# A nanobody against a Coprococcus acetyltransferase

The target is a GNAT family acetyltransferase from Coprococcus, or possibly one domain of it. The site spans strands, helices and adjoining loops, mixing charged side chains with hydrophobic ones.

Target sequence: MVNRVDLLAFEFYKKKPFKGSDTGARYMVTKEEVVSGVAEDGTEEKKTVLACYMWPEPFCFEATADEVKIRGEFPFSEEGLGQAVDYINKHHDEVAHED

Starting nanobody: QVQLVESGGGLVQAGGSLRLSCAASGRFSHFGAMGWYRQAPGKQRELVAAINSDGITAYGDFVKGRFTISRGNAKNTVYLQMNSLSVEDTAVYYCAADRGYYIDPRNLLYARFRYWGQGTQVTVSS

Predicted starting complex, target first:
């Protein structure tokens, strides 16, 4: 189980991703830019989100196949960090036991 | 190793209704998002509706309240209830699924789906 206190203060995520683990599952919480709309001239509109990835041990993020990772995205805020914690705990058993 | 199977397509008269069904199976027990796309001949594929694992929905602008996406009781199952159909709704309808989770409906509209069904034909006659 991961708690909000196990994650760093929100200001950290403006600068760097944070990686951690919880018995059989690894996670990364990071700032990302995503498409949130398209203007009339076809220009993609972007916004900043908090992305949370999870994948099974034993490999690091870069060495783990993308298809076995799950990703949730949440508001880039303290509220979004709370939602990321809930997401990690909700999916922990599924991820820790996936091949 | 992921399979999406669509059903419920067919021929229907204008003003009529159809209900499409899709079930995802295979390697993964959970998908964070599922949805429906359609493609008419000579046109680009377009989003009809999407739903996340918590029931948050998003719809393409052309839907205008006529269609409803929902999750089924069976795991990884979604439905598309299509009402007030017109000839312009004639297309191949594709089920799609992705493991990613999108809490914001606007971002769900722009989600990129990794897994796709083979499609089911919907034909609306005048």
């Amino acid at each position: 189980m991961v708690n909000r206190v196990d994650l760093l203060a929100f200001e950290f995520y403006k600068k760097k991703p944070f990686k951690g683990s919880d018995t059989g599952a690894r996670y990364m919480v990071t700032k990302e830019e995503v498409v949130s709309g398209v203007a009339e001239d076809g220009t993609e509109e972007k916004k900043t989100v908090l992305a949370c990835y999870m994948w099974p041990e034993p490999f690091c993020f870069e060495a783990t196949a993308d298809e076995v990772k799950i990703r949730g995205e949440f508001p880039f805020s303290e509220e979004g960090l709370g939602q990321a914690v809930d997401y990690i705990n909700k999916h922990h058993d599924e991820v820790a036991h996936e091949d | 190793q992921v399979q999406l199977v669509e059903s419920g397509g067919g021929l229907v008269q204008a003003g009529g209704s159809l209900r499409l069904s899709c079930a995802a199976s295979g390697r993964f027990s959970h998908f964070g998002a599922m949805g429906w796309y359609r493609q008419a001949p000579g046109k680009q594929r377009e989003l009809v509706a999407a739903i996340n694992s918590d029931g948050i929905t998003a719809y393409g602008d052309f839907v205008k309240g006529r269609f409803t996406i929902s999750r089924g009781n069976a795991k990884n199952t979604v439905y598309l209830q299509m009402n007030s159909l017109s000839v312009e709704d004639t297309a191949v309808y594709y089920c799609a699924a992705d493991r990613g989770y999108y809490i914001d409906p606007r971002n769900l509209l722009y989600a990129r789906f990794r897994y796709w069904g083979q499609g089911t034909q919907v034909t609306v006659s005048s």

All structures and binding effects described here come from computational prediction, not from experiment. Numbering runs sequentially along each chain rather than following an antibody scheme.

## CDR3 along the target's strands

Step 1 makes the substitution G100T in CDR3, where the glycine only grazes target R71. Taken alone, this variant is predicted to bind about as tightly as the starting design, which remains the running best. The threonine rests against R71 and binder I103 reaches target Q83, but binder R106 lets go of target S36 and E45. These changes may offset each other.

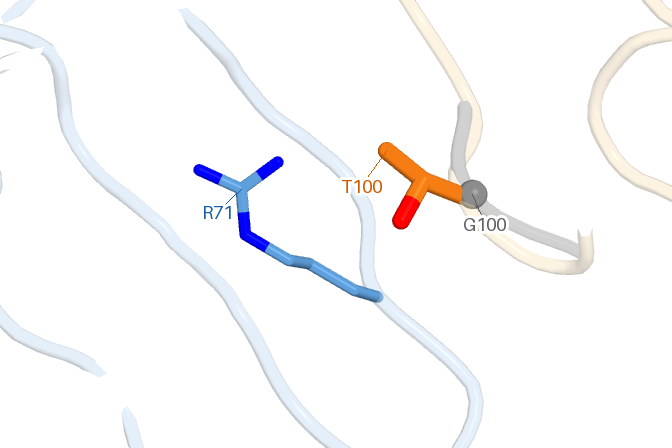
G100T beside target R71, with the old side chain in gray, the new one in orange and target residues in blue. Here and below, any dashes link polar atoms that lie close in one sampled model; a bond that most other predictions lack is treated as absent in the text.

Step 2 is Y101L+R106N. Binder Y101 pairs its backbone with target R71 and E73 and lays its ring against F74 and Y87, while R106 contacts target S36 and forms a salt bridge with E45. Predicted engagement of the target wanes sharply, and the pair is dropped. The variant cannot be placed reliably on the target. Lost aromatic packing is a plausible cause, but the two substitutions cannot be separated here.

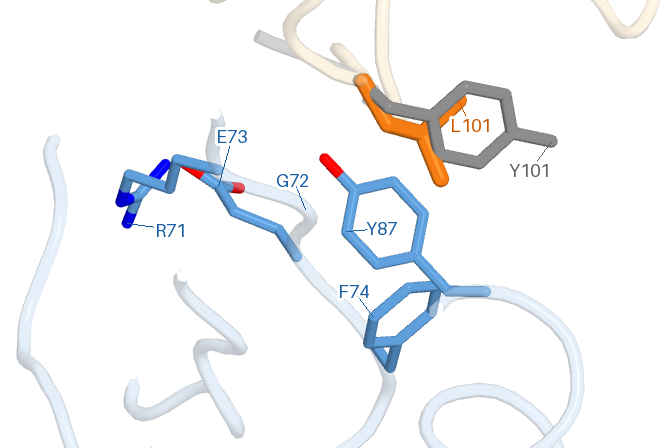
Y101L with target R71, G72, E73, F74 and Y87.

Step 3, N107S, shortens a CDR3 side chain that hydrogen-bonds to target E73. Modelled binding is better than that of the running best, so this variant takes over. The serine bonds to both K47 and E73 of the target, although binder R27 and R106 shed some contacts. A compact hydroxyl may fit more easily than an amide between these opposite charges.

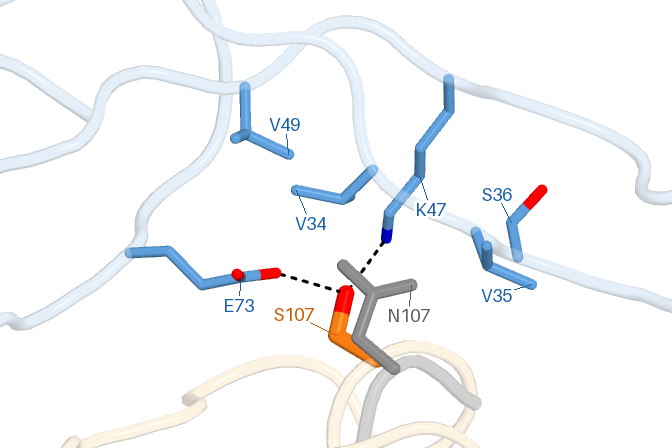
N107S among target V34, V35, S36, K47, V49 and E73.

## CDR1 and CDR3 around target I70 and R71

Step 4 is H30Y+G100T. In the running best, H30 of CDR1 lies against target H91 and E94, and G100 just brushes target R71. The variant is expected to gain affinity, and both substitutions are carried forward. Y30 contacts target I70 and H91, T100 leans on R71, and binder R99 gains a backbone hydrogen bond to R71. The larger ring may help by spanning strand and helix. G100T alone looked neutral, but on an earlier background, so the credit stays with the pair.

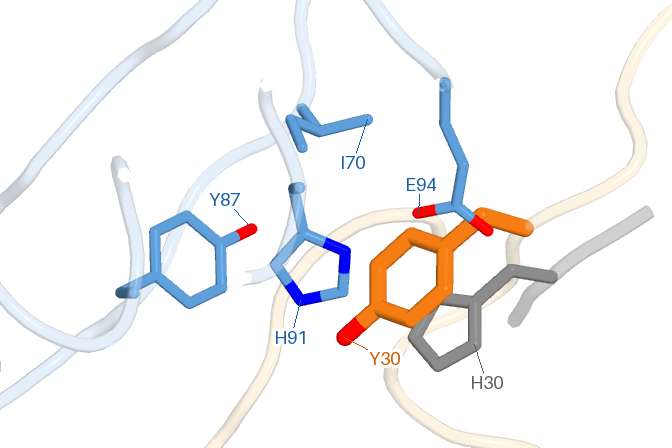
H30Y with target I70, Y87, H91 and E94.

## CDR3 beside target S36 and K47

Step 5 tries R106S, at an arginine that by now only skims target S36. The predicted outcome is no real change in affinity, and the arginine stays. The serine makes only glancing contact with target K47, so neither side chain seems to contribute much.

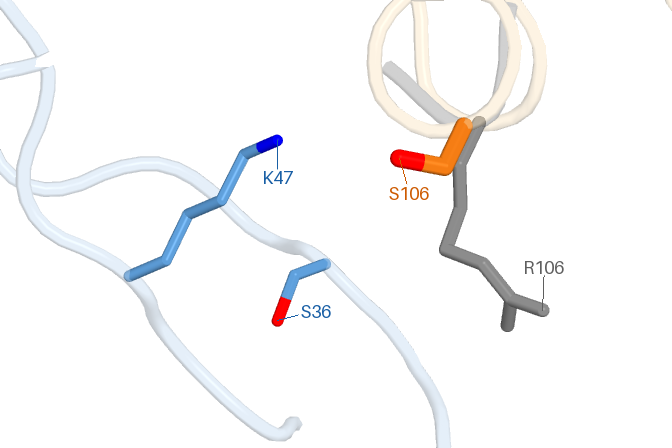
R106S near target S36 and K47.

Step 6, S107N, puts asparagine back where serine hydrogen-bonds to target K47 and E73. By prediction, this variant may well bind as tightly as the running best, which keeps its serine. The asparagine bonds only to E73. Serine's advantage in step 3 may therefore depend on the surrounding sequence, and the contacts do not explain the difference.

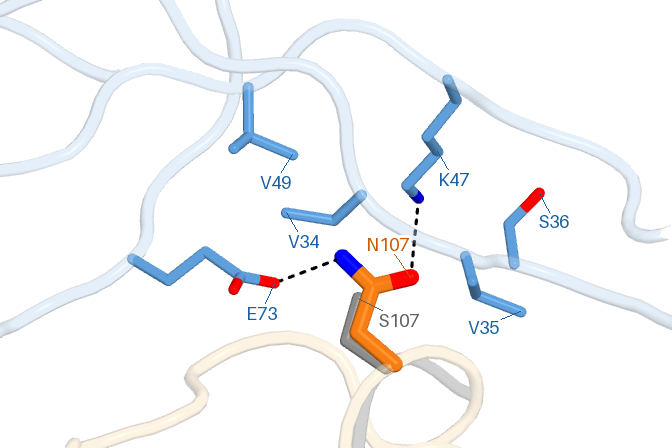
S107N among target V34, V35, S36, K47, V49 and E73.

## The flanks of the site

Step 7 is F28K+D104T. In CDR1, F28 covers target E67 and V68, and in CDR3, D104 forms a salt bridge with target K47. Computed engagement falls steeply, and neither substitution is kept. Neither new residue holds a stable contact, and binder R99 loses its bonds to target V68, R71 and E98. Removing a packing ring and a charge pair together may loosen the neighbouring interface, though the share of each is unknown.

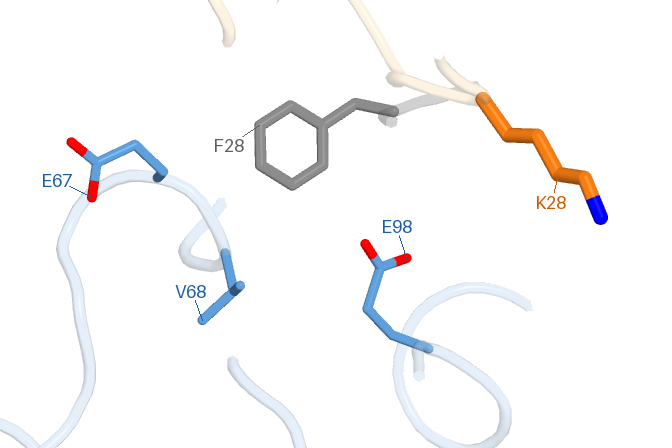
F28K with target E67, V68 and E98.

Step 8, Y30M, replaces the CDR1 ring that sits against target I70 and H91. Predicted binding is worse than that of the running best, so tyrosine stays. Methionine keeps H91 but misses I70, and the backbone bond from binder R99 to target R71 disappears. Histidine also missed I70, which suggests that tyrosine's rigid reach across both residues is what matters.

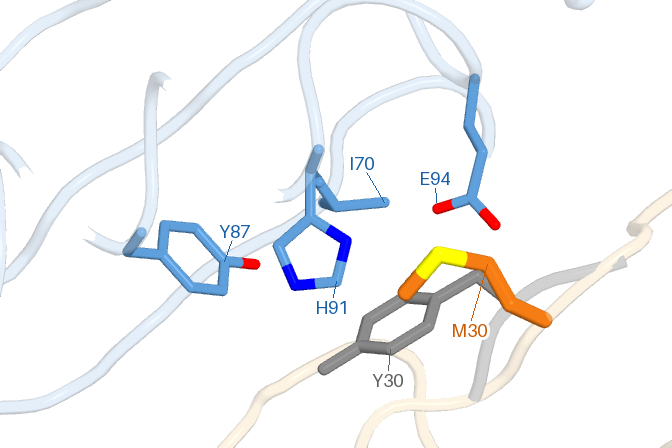
Y30M with target I70, Y87, H91 and E94.

Step 9 makes Y115I at the end of CDR3, where the tyrosine has only marginal contact with target E67. The variant is expected to lose affinity and is set aside. Isoleucine has no lasting contact with the target, but so small a change hardly explains the result. The ring may instead support the shape of the binder's loops.

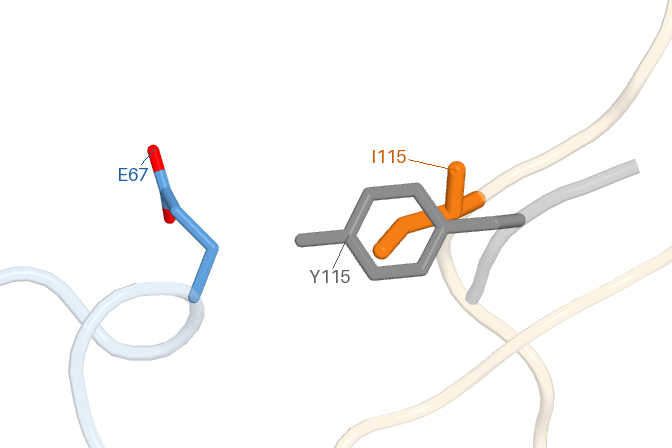
Y115I near target E67.

## CDR3 over target E73 and F74

Step 10, I103P, changes a residue that nestles against target F74 and Q83. The predicted outcome is a gain of affinity, and this becomes the running best. Proline lies against target E73 instead, and binder S107 loses its hydrogen bond to that glutamate. The contacts alone do not account for the gain. Because proline restricts the backbone, it may hold CDR3 closer to its bound shape.

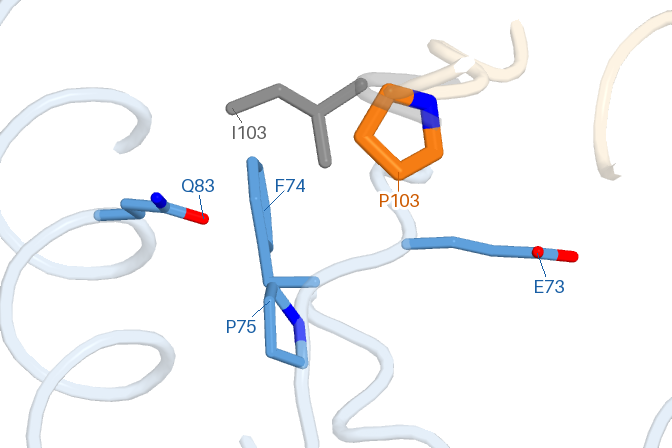
I103P with target E73, F74, P75 and Q83.

## Along target E67 to R71

Step 11 makes F28N, where the ring now touches target E67, V68 and E98. On its own, this substitution is predicted to make binding less tight, and phenylalanine stays. Asparagine scarcely reaches E98, and binder R114 comes away from target E67. The patch is acidic, but its valine and the carbon stems of its glutamates probably suit a broad nonpolar ring, which also fits step 7.

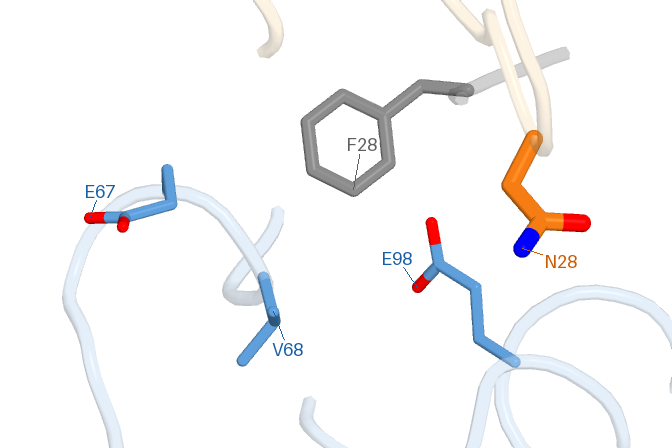
F28N with target E67, V68 and E98.

Step 12 is T100L, at the threonine resting on target R71. Modelled engagement drops a long way, and leucine is not kept. No reliable bound arrangement emerges, so there are no new contacts to read. With its neighbours R99 and Y101 both bonded to the target's backbone, position 100 probably has little room for a longer side chain.

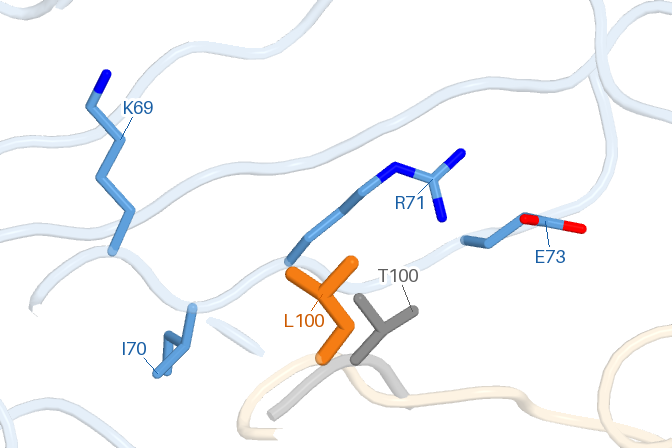
T100L with target K69, I70, R71 and E73.

Step 13 tries T100I at the same contact with target R71. Computed binding is worse than that of the running best, though the loss is smaller than with leucine, and threonine stays. Isoleucine still lies against R71. It branches next to the backbone as threonine does, which may preserve the fit, while its extra carbon may crowd the site.

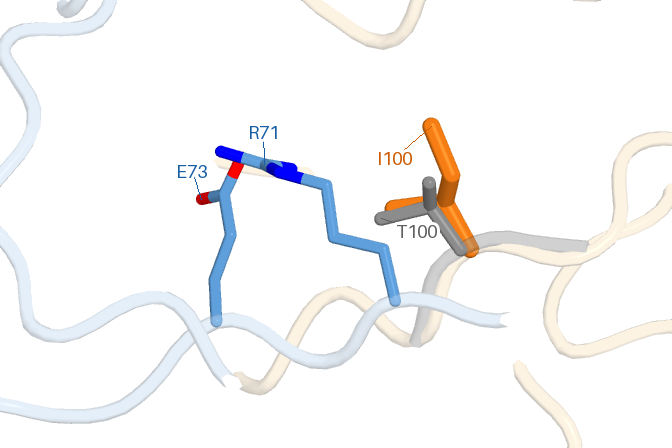
T100I with target R71 and E73.

Step 14 is R99S. This CDR3 arginine hydrogen-bonds to the target's backbone at E67, V68 and R71, lies along I70 and forms a salt bridge with E98. The variant is expected to lose affinity, so arginine remains. Serine keeps I70 and bonds to the backbone of target K69, but the other links go. Binder F28 picks up target I70, while Y101 loses target Y87. A short, neutral side chain probably cannot tie together groups so far apart.

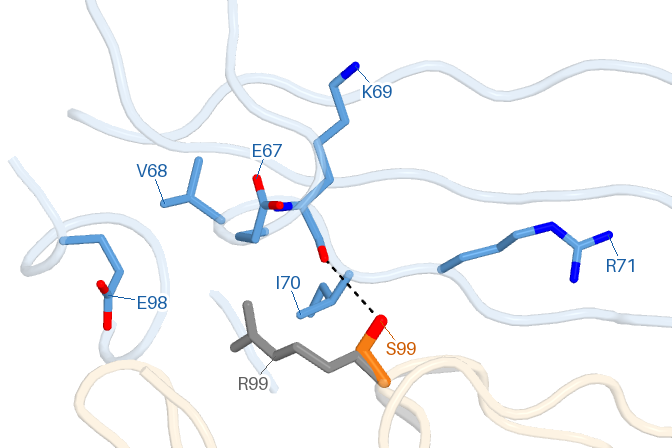
R99S with target E67, V68, K69, I70, R71 and E98.

## CDR3 facing target S36 and R71

Step 15 revisits R106S, with the arginine now hydrogen-bonded to the backbone of target S36. The predicted outcome is essentially unchanged affinity, and the running best stands. Serine again only brushes target K47, so the bond to S36 appears dispensable.

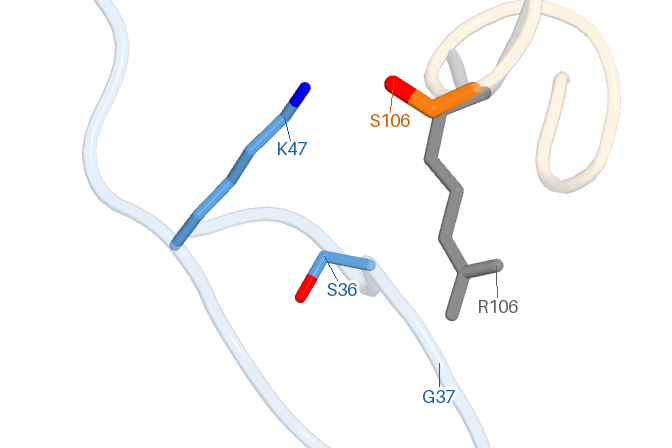
R106S near target S36, G37 and K47.

Step 16, T100V, swaps a hydroxyl for a methyl in the side chain that meets target R71. This variant is predicted to bind about as tightly as the running best, which keeps threonine. Valine holds the R71 contact, and the backbone of binder S29 gains a hydrogen bond to target E98. Size and shape seem to matter more here than the hydroxyl.

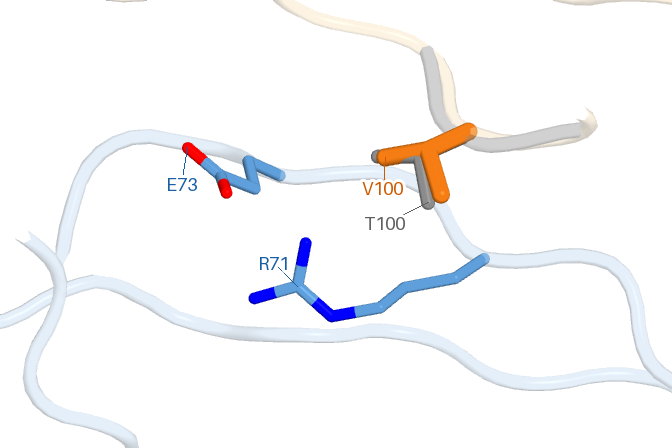
T100V with target R71 and E73.

## The whole interface

The best design overall is the one from step 10, carrying H30Y+G100T+I103P+N107S. Its predicted binding is far better than that of the start, and its interface is modelled with confidence.

Final nanobody: QVQLVESGGGLVQAGGSLRLSCAASGRFSYFGAMGWYRQAPGKQRELVAAINSDGITAYGDFVKGRFTISRGNAKNTVYLQMNSLSVEDTAVYYCAADRTYYPDPRSLLYARFRYWGQGTQVTVSS

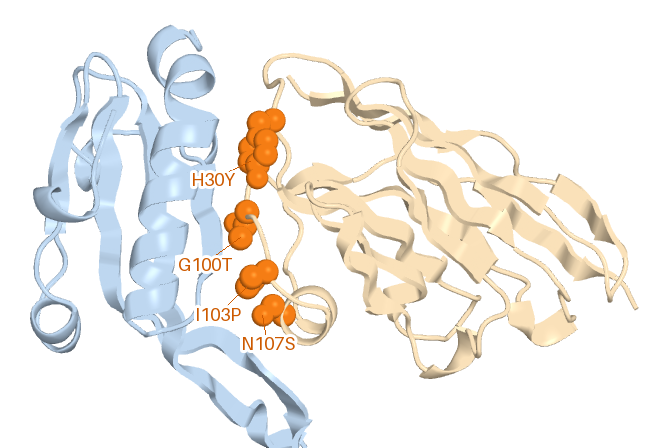
The final complex, with the target in pale blue, the binder in pale orange and the side chains that differ from the start as orange spheres.

The predictions favor a binder whose CDR3 backbone pairs with the target strand at R71 and E73. Binder position 99 wants a long, positive arginine that reaches the target's backbone and E98. Position 100 wants to stay small: threonine and valine serve equally, isoleucine is disfavored, and leucine much more so. Proline is preferred to isoleucine at 103, and serine at 107 matches or beats asparagine.

Around this core, the predictions favor aromatic side chains: phenylalanine at 28 over target E67, V68 and E98, tyrosine at 30 across target I70 and H91, and tyrosine at 115 despite its scant contact. Binder Y101 and D104 are prudent to keep, although each was changed only as part of a pair, whereas position 106 accepts serine as readily as arginine. The changes to avoid are adding bulk at 100, shortening R99, and trading the aromatic rings for polar or aliphatic side chains.